Minibinder edits against an Oxalobacteraceae CheW-like domain-containing protein

Target sequence: MKLIEFKCQDHRFGLPIACVRRALLSAQPTVLPGAPEVVLGVLNIGSEVITIIDFRRRIGLPGGAIDTSQRLIIVELANCSVGFLVDDVLGITDRDVCGLADVPQQLAGADFVKAIIRLDDGLCIILDPERFLFEDEIALLRNALGAA

Starting binder: DKFEEVANKFFKLFSPPIEVETKDGKKLVLEPLVDFDKRIVMPVLRLYDEDVNLLAQMILAIFDENGNKRKPTEEENEEIGSDPPLIEEALRQ

Here is the predicted structure of the unmutated complex.
């Protein structure tokens, strides 16, 4: 399985490369009034308006000020594209799925966790990007984008 | 996969990004833009204000999926909103 791997603080995550459109440096988003808290705002990337998600807040970490060392990973979802604000992009890695660990019951409420891979130097948490926003957040986001 | 090798080389080379502060307090930052749809890697020079708002950017080169280096086309510059004169002015500071 080919992944784009990235860091958020001391944690390593992976996204399936097939859903990734771009990886680039971050920039301050424009605030989108009425959007869910995990949405930092929007950016124009190319000719598209892309919703920017604060990955730290989604996984229960405190947010912070954006800086120029952070990256955006633009991900294609079923009906739209979103940008994940992450601390650093580690690279593209082909991971053997034969060593997948079961998702612990303590993480079962985190629907966006698809799998966990044991590495020699830690864990890699594989994400399901389609589950990264909850239904009520999607509704708020749609209303906020429509009002803008 | 040559595209993935090129992309990984740039991710590693620019972690952390190379940045320079201008005399008027802006930042010039060199970073890769990796386009997975087109399978190209673009080192981009970006100009930020103090609040990390993107003021301008300029494509320095295009590395295609075979690893060949070329100059960006006018269409590619227009797509990302490349502004070489504004970047070049910031570099002179």
């Amino acid at each position: 399985m080919k992944l784009i791997e990235f860091k958020c603080q001391d944690h390593r995550f992976g996204l399936p490369i097939a859903c990734v459109r771009r990886a680039l440096l971050s920039a301050q988003p424009t605030v989108l009034p009425g959007a869910p808290e995990v949405v930092l705002g929007v950016l124009n990337i190319g000719s598209e308006v892309i919703t920017i998600i604060d990955f730290r807040r989604r996984i229960g970490l405190p947010g912070g000020a954006i800086d120029t060392s952070q990256r955006l990973i633009i991900v294609e979802l079923a009906n739209c594209s979103v940008g994940f604000l992450v601390d650093d992009v580690l690279g593209i890695t082909d991971r053997d799925v034969c060593g997948l660990a079961d998702v612990p019951q303590q993480l079962a409420g985190a629907d966006f966790v698809k799998a966990i891979i044991r590495l020699d130097d830690g864990l890699c948490i594989i994400l399901d990007p389609e589950r990264f926003l909850f239904e009520d957040e999607i509704a708020l986001l749609r209303n906020a984008l429509g009002a803008a | 996969d040559k595209f993935e090798e090129v992309a990984n080389k740039f991710f590693k080379l620019f972690s952390p990004p190379i940045e320079v502060e201008t005399k008027d307090g802006k930042k010039l930052v060199l970073e890769p833009l990796v386009d997975f749809d087109k399978r190209i890697v673009m080192p981009v020079l970006r100009l930020y204000d103090e609040d990390v708002n993107l003021l301008a950017q300029m494509i320095l080169a295009i590395f295609d999926e075979n690893g060949n280096k070329r100059k960006p086309t006018e269409e590619e510059n227009e797509e990302i909103g490349s502004d070489p004169p504004l970047i070049e002015e910031a570099l002179r500071q």

All structures here are predicted, and every binding outcome is computed from their interfaces rather than measured.

The first step combines E4V, F36P and L54M, which are expected to weaken the complex greatly. In the binder's first helix, V4 still touches target K2 and I92 but cannot keep the salt bridge to K2. The binder's loop residue F36 packs against target I4, I17, V20, R21, R22 and I92, with a backbone hydrogen bond to R21. Proline, smaller and lacking an amide hydrogen, keeps only the packing on I17, V20 and R21. Loop position 54 grazes target A27 either way. The edits are dropped.

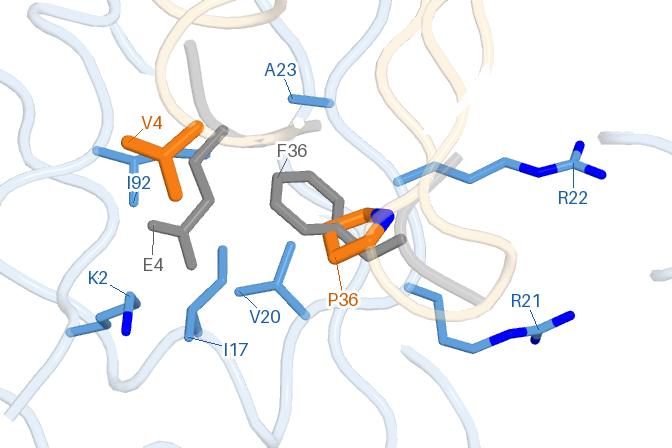
F36P and E4V near target K2, I17, V20, R21 and I92, with old side chains gray, new ones orange and target residues blue. Dashes in these pictures mark polar contacts in a single prediction; the text counts only contacts that most of the models share.

Grafting R46Y onto the parent sequence, still the starting binder, improves its predicted grip. In the third strand, tyrosine gives up arginine's hydrogen bond to the backbone of target L25 but keeps packing on that residue. An aromatic ring probably suits the leucine better than a charged side chain does. Y46 is carried forward.

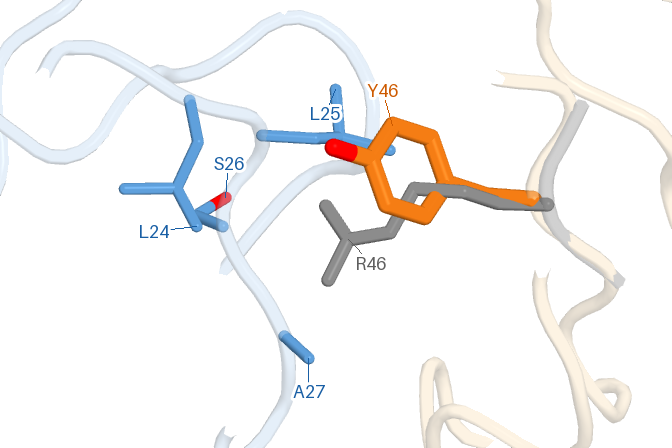
R46Y beside target L24, L25, S26 and A27.

Once E4D, E31N and K71E are in place, the binder is predicted to bind more tightly. D4 keeps the salt bridge to target K2, and binder D1 adds another. In the second strand, E31 packs on target L25 and R71 and pairs with the arginine's charge, whereas N31 only hydrogen-bonds to R71. Binder loop position 71 makes no lasting contact either way, and salt bridges to target R22 disappear. The contacts do not clearly explain the gain. All three edits are kept.

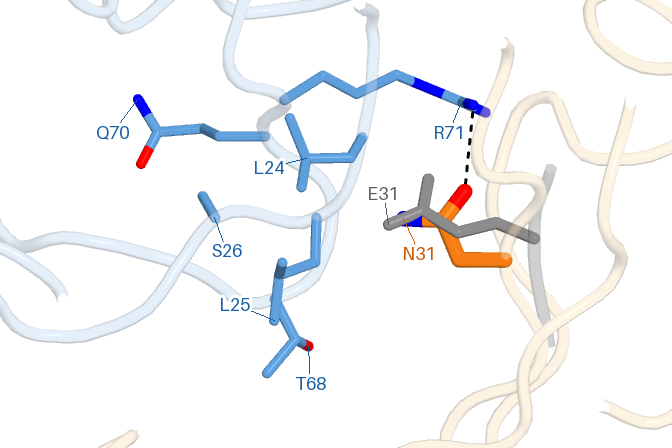
E31N near target L25, T68 and R71.

With D37E, the binder likely ranks alongside the parent sequence. Either acid in this loop forms a salt bridge with target R21. Binder D35 and E79 regain their bridges to target R22, but E37 approaches target E76 and binder K38 approaches R22, so repulsion may offset the attraction. D37 stays.

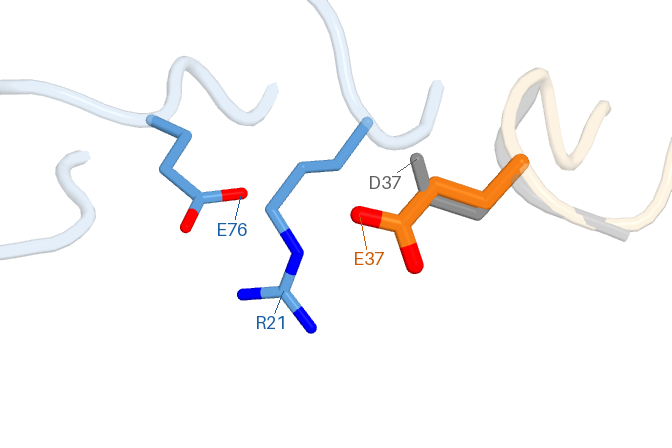
D37E with target R21 and E76.

The next step, N31A with D51H, is expected to strengthen the complex. A31 trades the hydrogen bond to target R71 for packing on target L25, which binder P17 now also touches. This suggests that a small nonpolar residue fits well beside the leucine. Loop position 51 only brushes target Q28 before and after, though its lost charge could also matter. Both edits join the parent sequence.

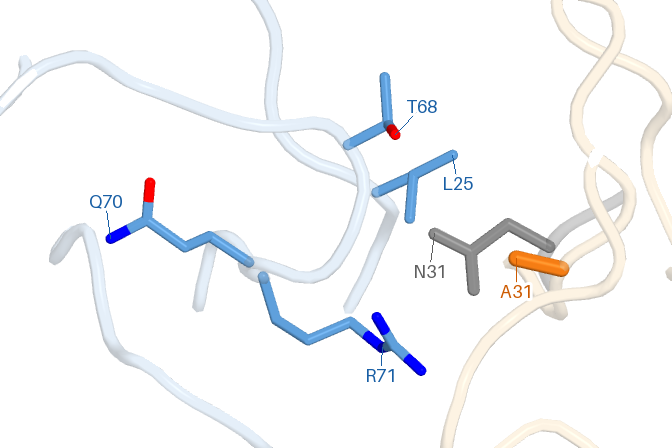
N31A near target L25, T68 and R71.

Grafting F11V and Y48V onto the parent sequence greatly loosens its predicted grip. From the first helix, F11 covers target A23, V89 and G91, while valine reaches only V89. In the third strand, Y48 packs on target L25, A27 and T68 and hydrogen-bonds to the backbone of S26, while valine holds no stable contact. Valine appears too short at both sites, and neither edit is kept.

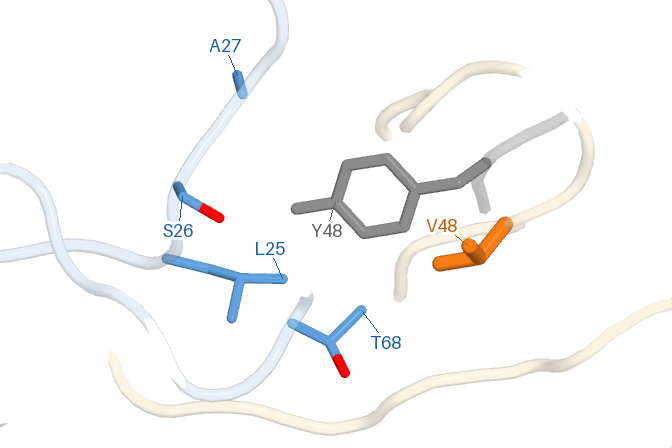
Y48V beside target L25, S26, A27 and T68.

Once F36Q and E79M are introduced, predicted binding is far looser, and the binder cannot be placed reliably. Glutamine puts a polar group where F36 meets a largely hydrophobic patch. Methionine in the second helix removes the charge that pairs with target R22. Either change could contribute, and both are discarded.

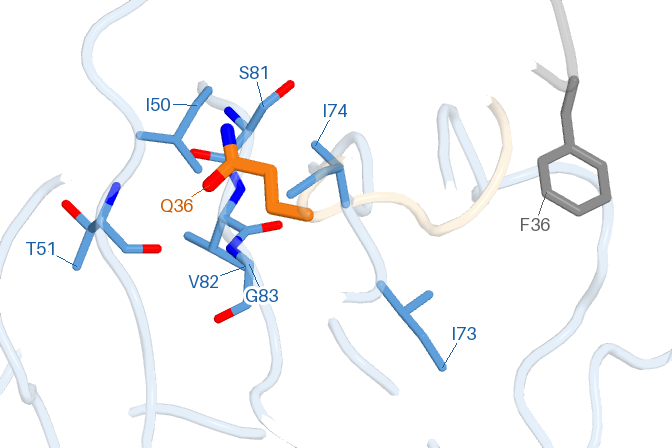
F36Q, overlaid on the parent's pose, with target I50, T51, I73, I74, S81, V82 and G83 drawn.

With D37R and Y46R, the binder likely ranks far below the parent sequence, and its position on the target is uncertain. R37 would put a positive charge where D37 pairs with target R21, and R46 undoes the earlier gain at target L25. The starting binder docks with R46, so the charge reversal is the stronger suspect. The parent sequence is retained.

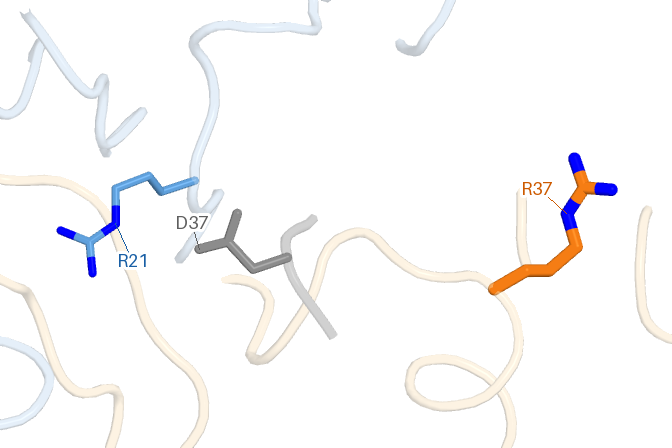
D37R, overlaid on the parent's pose, beside target R21.

F36Y alone is expected to weaken the complex greatly. Tyrosine keeps the backbone hydrogen bond to target R21 and the packing on I17, V20, R21 and I92, but loses I4 and R22. The site seems to have little room for an added hydroxyl, or little tolerance for its polarity. F36 stays.

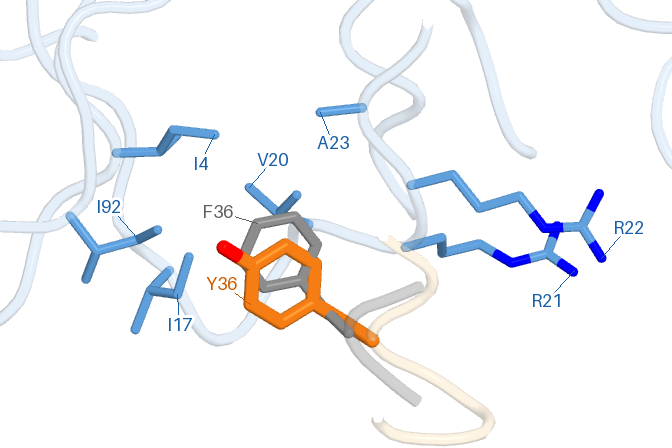
F36Y among target I4, I17, V20, R21, R22 and I92.

Grafting Y48R onto the parent sequence sharply loosens its predicted grip. Arginine only skims target T68, losing tyrosine's packing and its hydrogen bond to target S26. Binder E19 also loses its hydrogen bond to T68. Length evidently does not substitute for a flat ring on this surface, and Y48 stays.

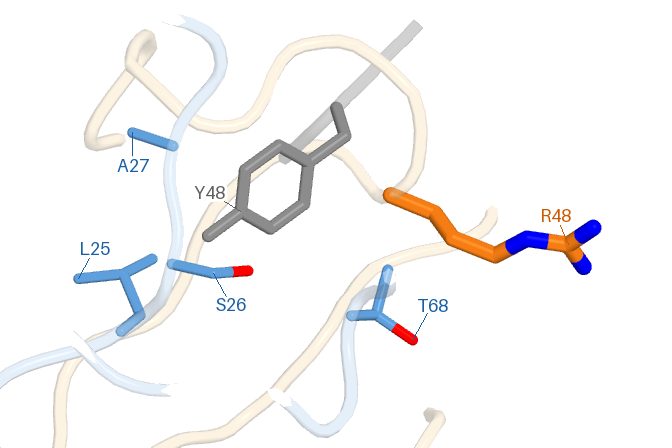
Y48R beside target L25, S26, A27 and T68.

Once the loop edits S15N, D37W and N53Q are made, the binder is predicted to bind far more loosely, with no dependable docking position. S15N alters the hydrogen-bond partner of target D88, and D37W replaces the acid facing target R21 with a bulky neutral ring. N53 has little contact with target Q28 to lose, so the other two edits are likelier causes. None is kept.

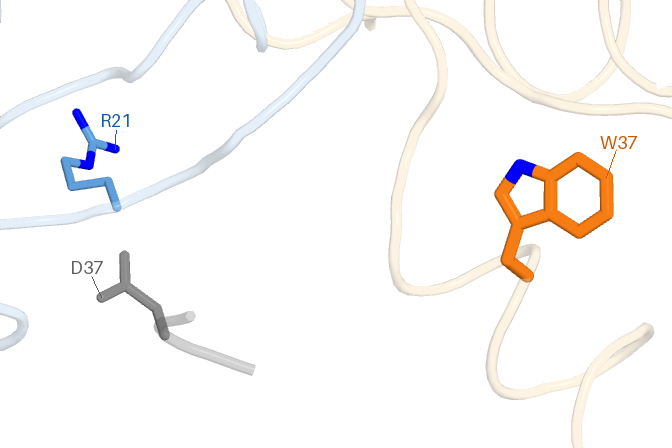
D37W, overlaid on the parent's pose, beside target R21.

With D35S, the binder likely ranks below the parent sequence. In the second strand, D35 forms a salt bridge with target R22, whereas serine hardly reaches R21 or R22. Binder D37 loses its bridge to R21 too, suggesting that the two acids work together against this arginine pair. D35 stays.

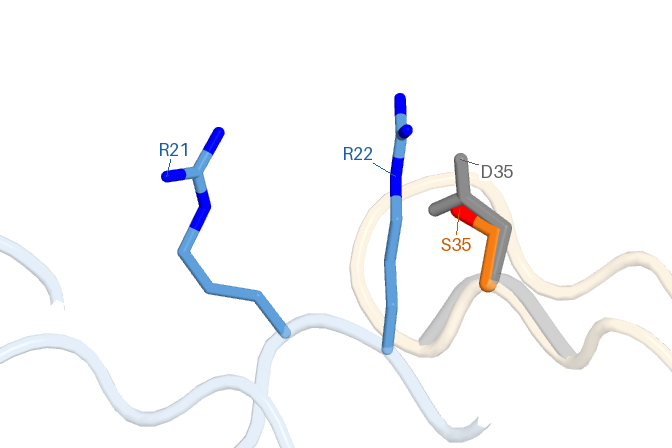
D35S near target R21 and R22.

The combination of D4L, N8L and F14E is expected to weaken the complex greatly. Both leucines in the first helix keep their packing, but L4 loses the salt bridge to target K2 and L8 loses the hydrogen bond to the backbone of target I92. In the following loop, F14's backbone bond to target R71 disappears, as does binder S15's bond to target D88. Nonpolar contact apparently cannot replace these polar links, and the edits are dropped.

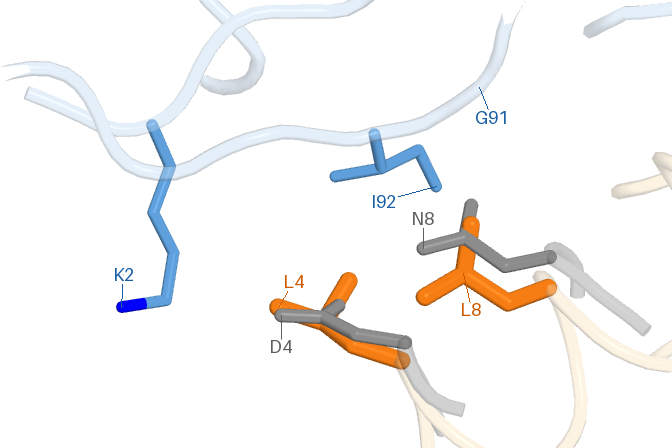
D4L and N8L beside target K2, G91 and I92.

Grafting D4E, S15P and L33I onto the parent sequence loosens its predicted grip by a large margin. E4 keeps the contacts with target K2 and I92, although binder D1 loses its bridge. In the second strand, I33 packs on target L24 as leucine does. Proline cannot make serine's hydrogen bond to target D88 and also restricts the loop, making S15P a plausible but unisolated cause. The parent sequence is retained.

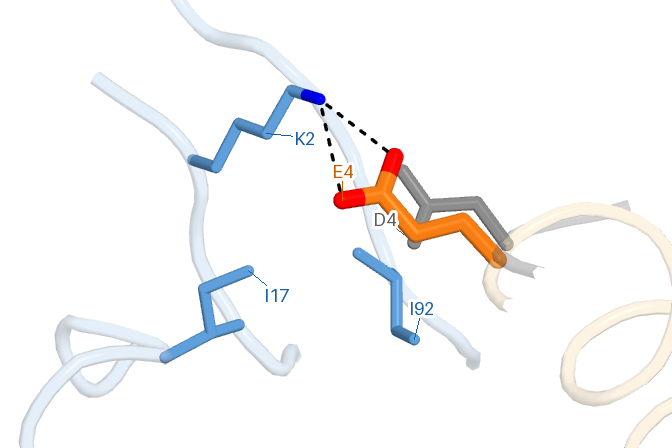
D4E near target K2, I17 and I92.

Once F11L is introduced, the binder is predicted to bind far more loosely. Leucine only grazes target A23 and V89 and misses G91. Along the same helix, binder D4 loses its packing on target I92, and N8 its packing on G91. As with valine, a smaller aliphatic side chain seems unable to cover this patch. F11 stays.

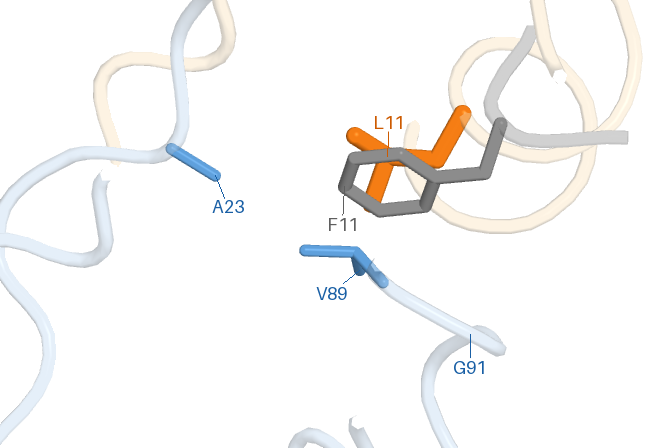
F11L beside target A23, V89 and G91.

The best design carries E4D, E31A, R46Y, D51H and K71E, and is predicted to bind far better than the starting binder.

Final binder: DKFDEVANKFFKLFSPPIEVETKDGKKLVLAPLVDFDKRIVMPVLYLYDEHVNLLAQMILAIFDENGNKREPTEEENEEIGSDPPLIEEALRQ

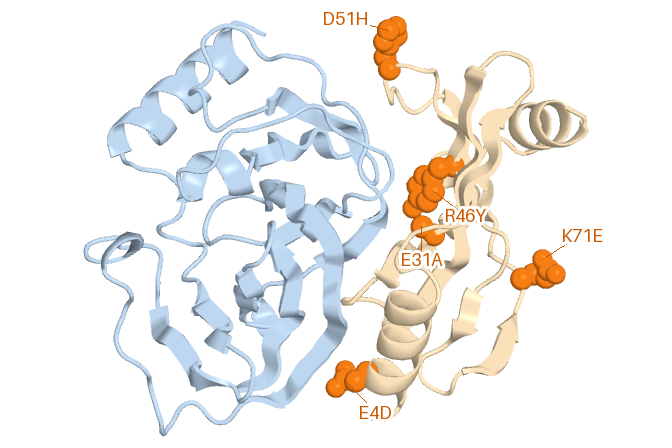
The final complex, with the target pale blue, the binder pale orange and side chains that differ from the start as orange spheres.

For this target, the predictions favor aromatic anchors on the binder: F36 against target I4, I17, V20 and I92, F11 over target A23, V89 and G91, and Y48 across target L25, A27 and T68. Target L25 also appears to suit tyrosine at binder position 46 and, less certainly, alanine at 31. Acids are favored at binder positions 35 and 37, facing target R22 and R21. Combined edits also suggest keeping an acid at 4 for target K2, and binder N8 and S15 for their hydrogen bonds to target I92 and D88. The predictions argue against shrinking the aromatic anchors, adding a hydroxyl at 36, placing arginine at 46 or 48, and removing the negative charge opposite the target's arginine pair.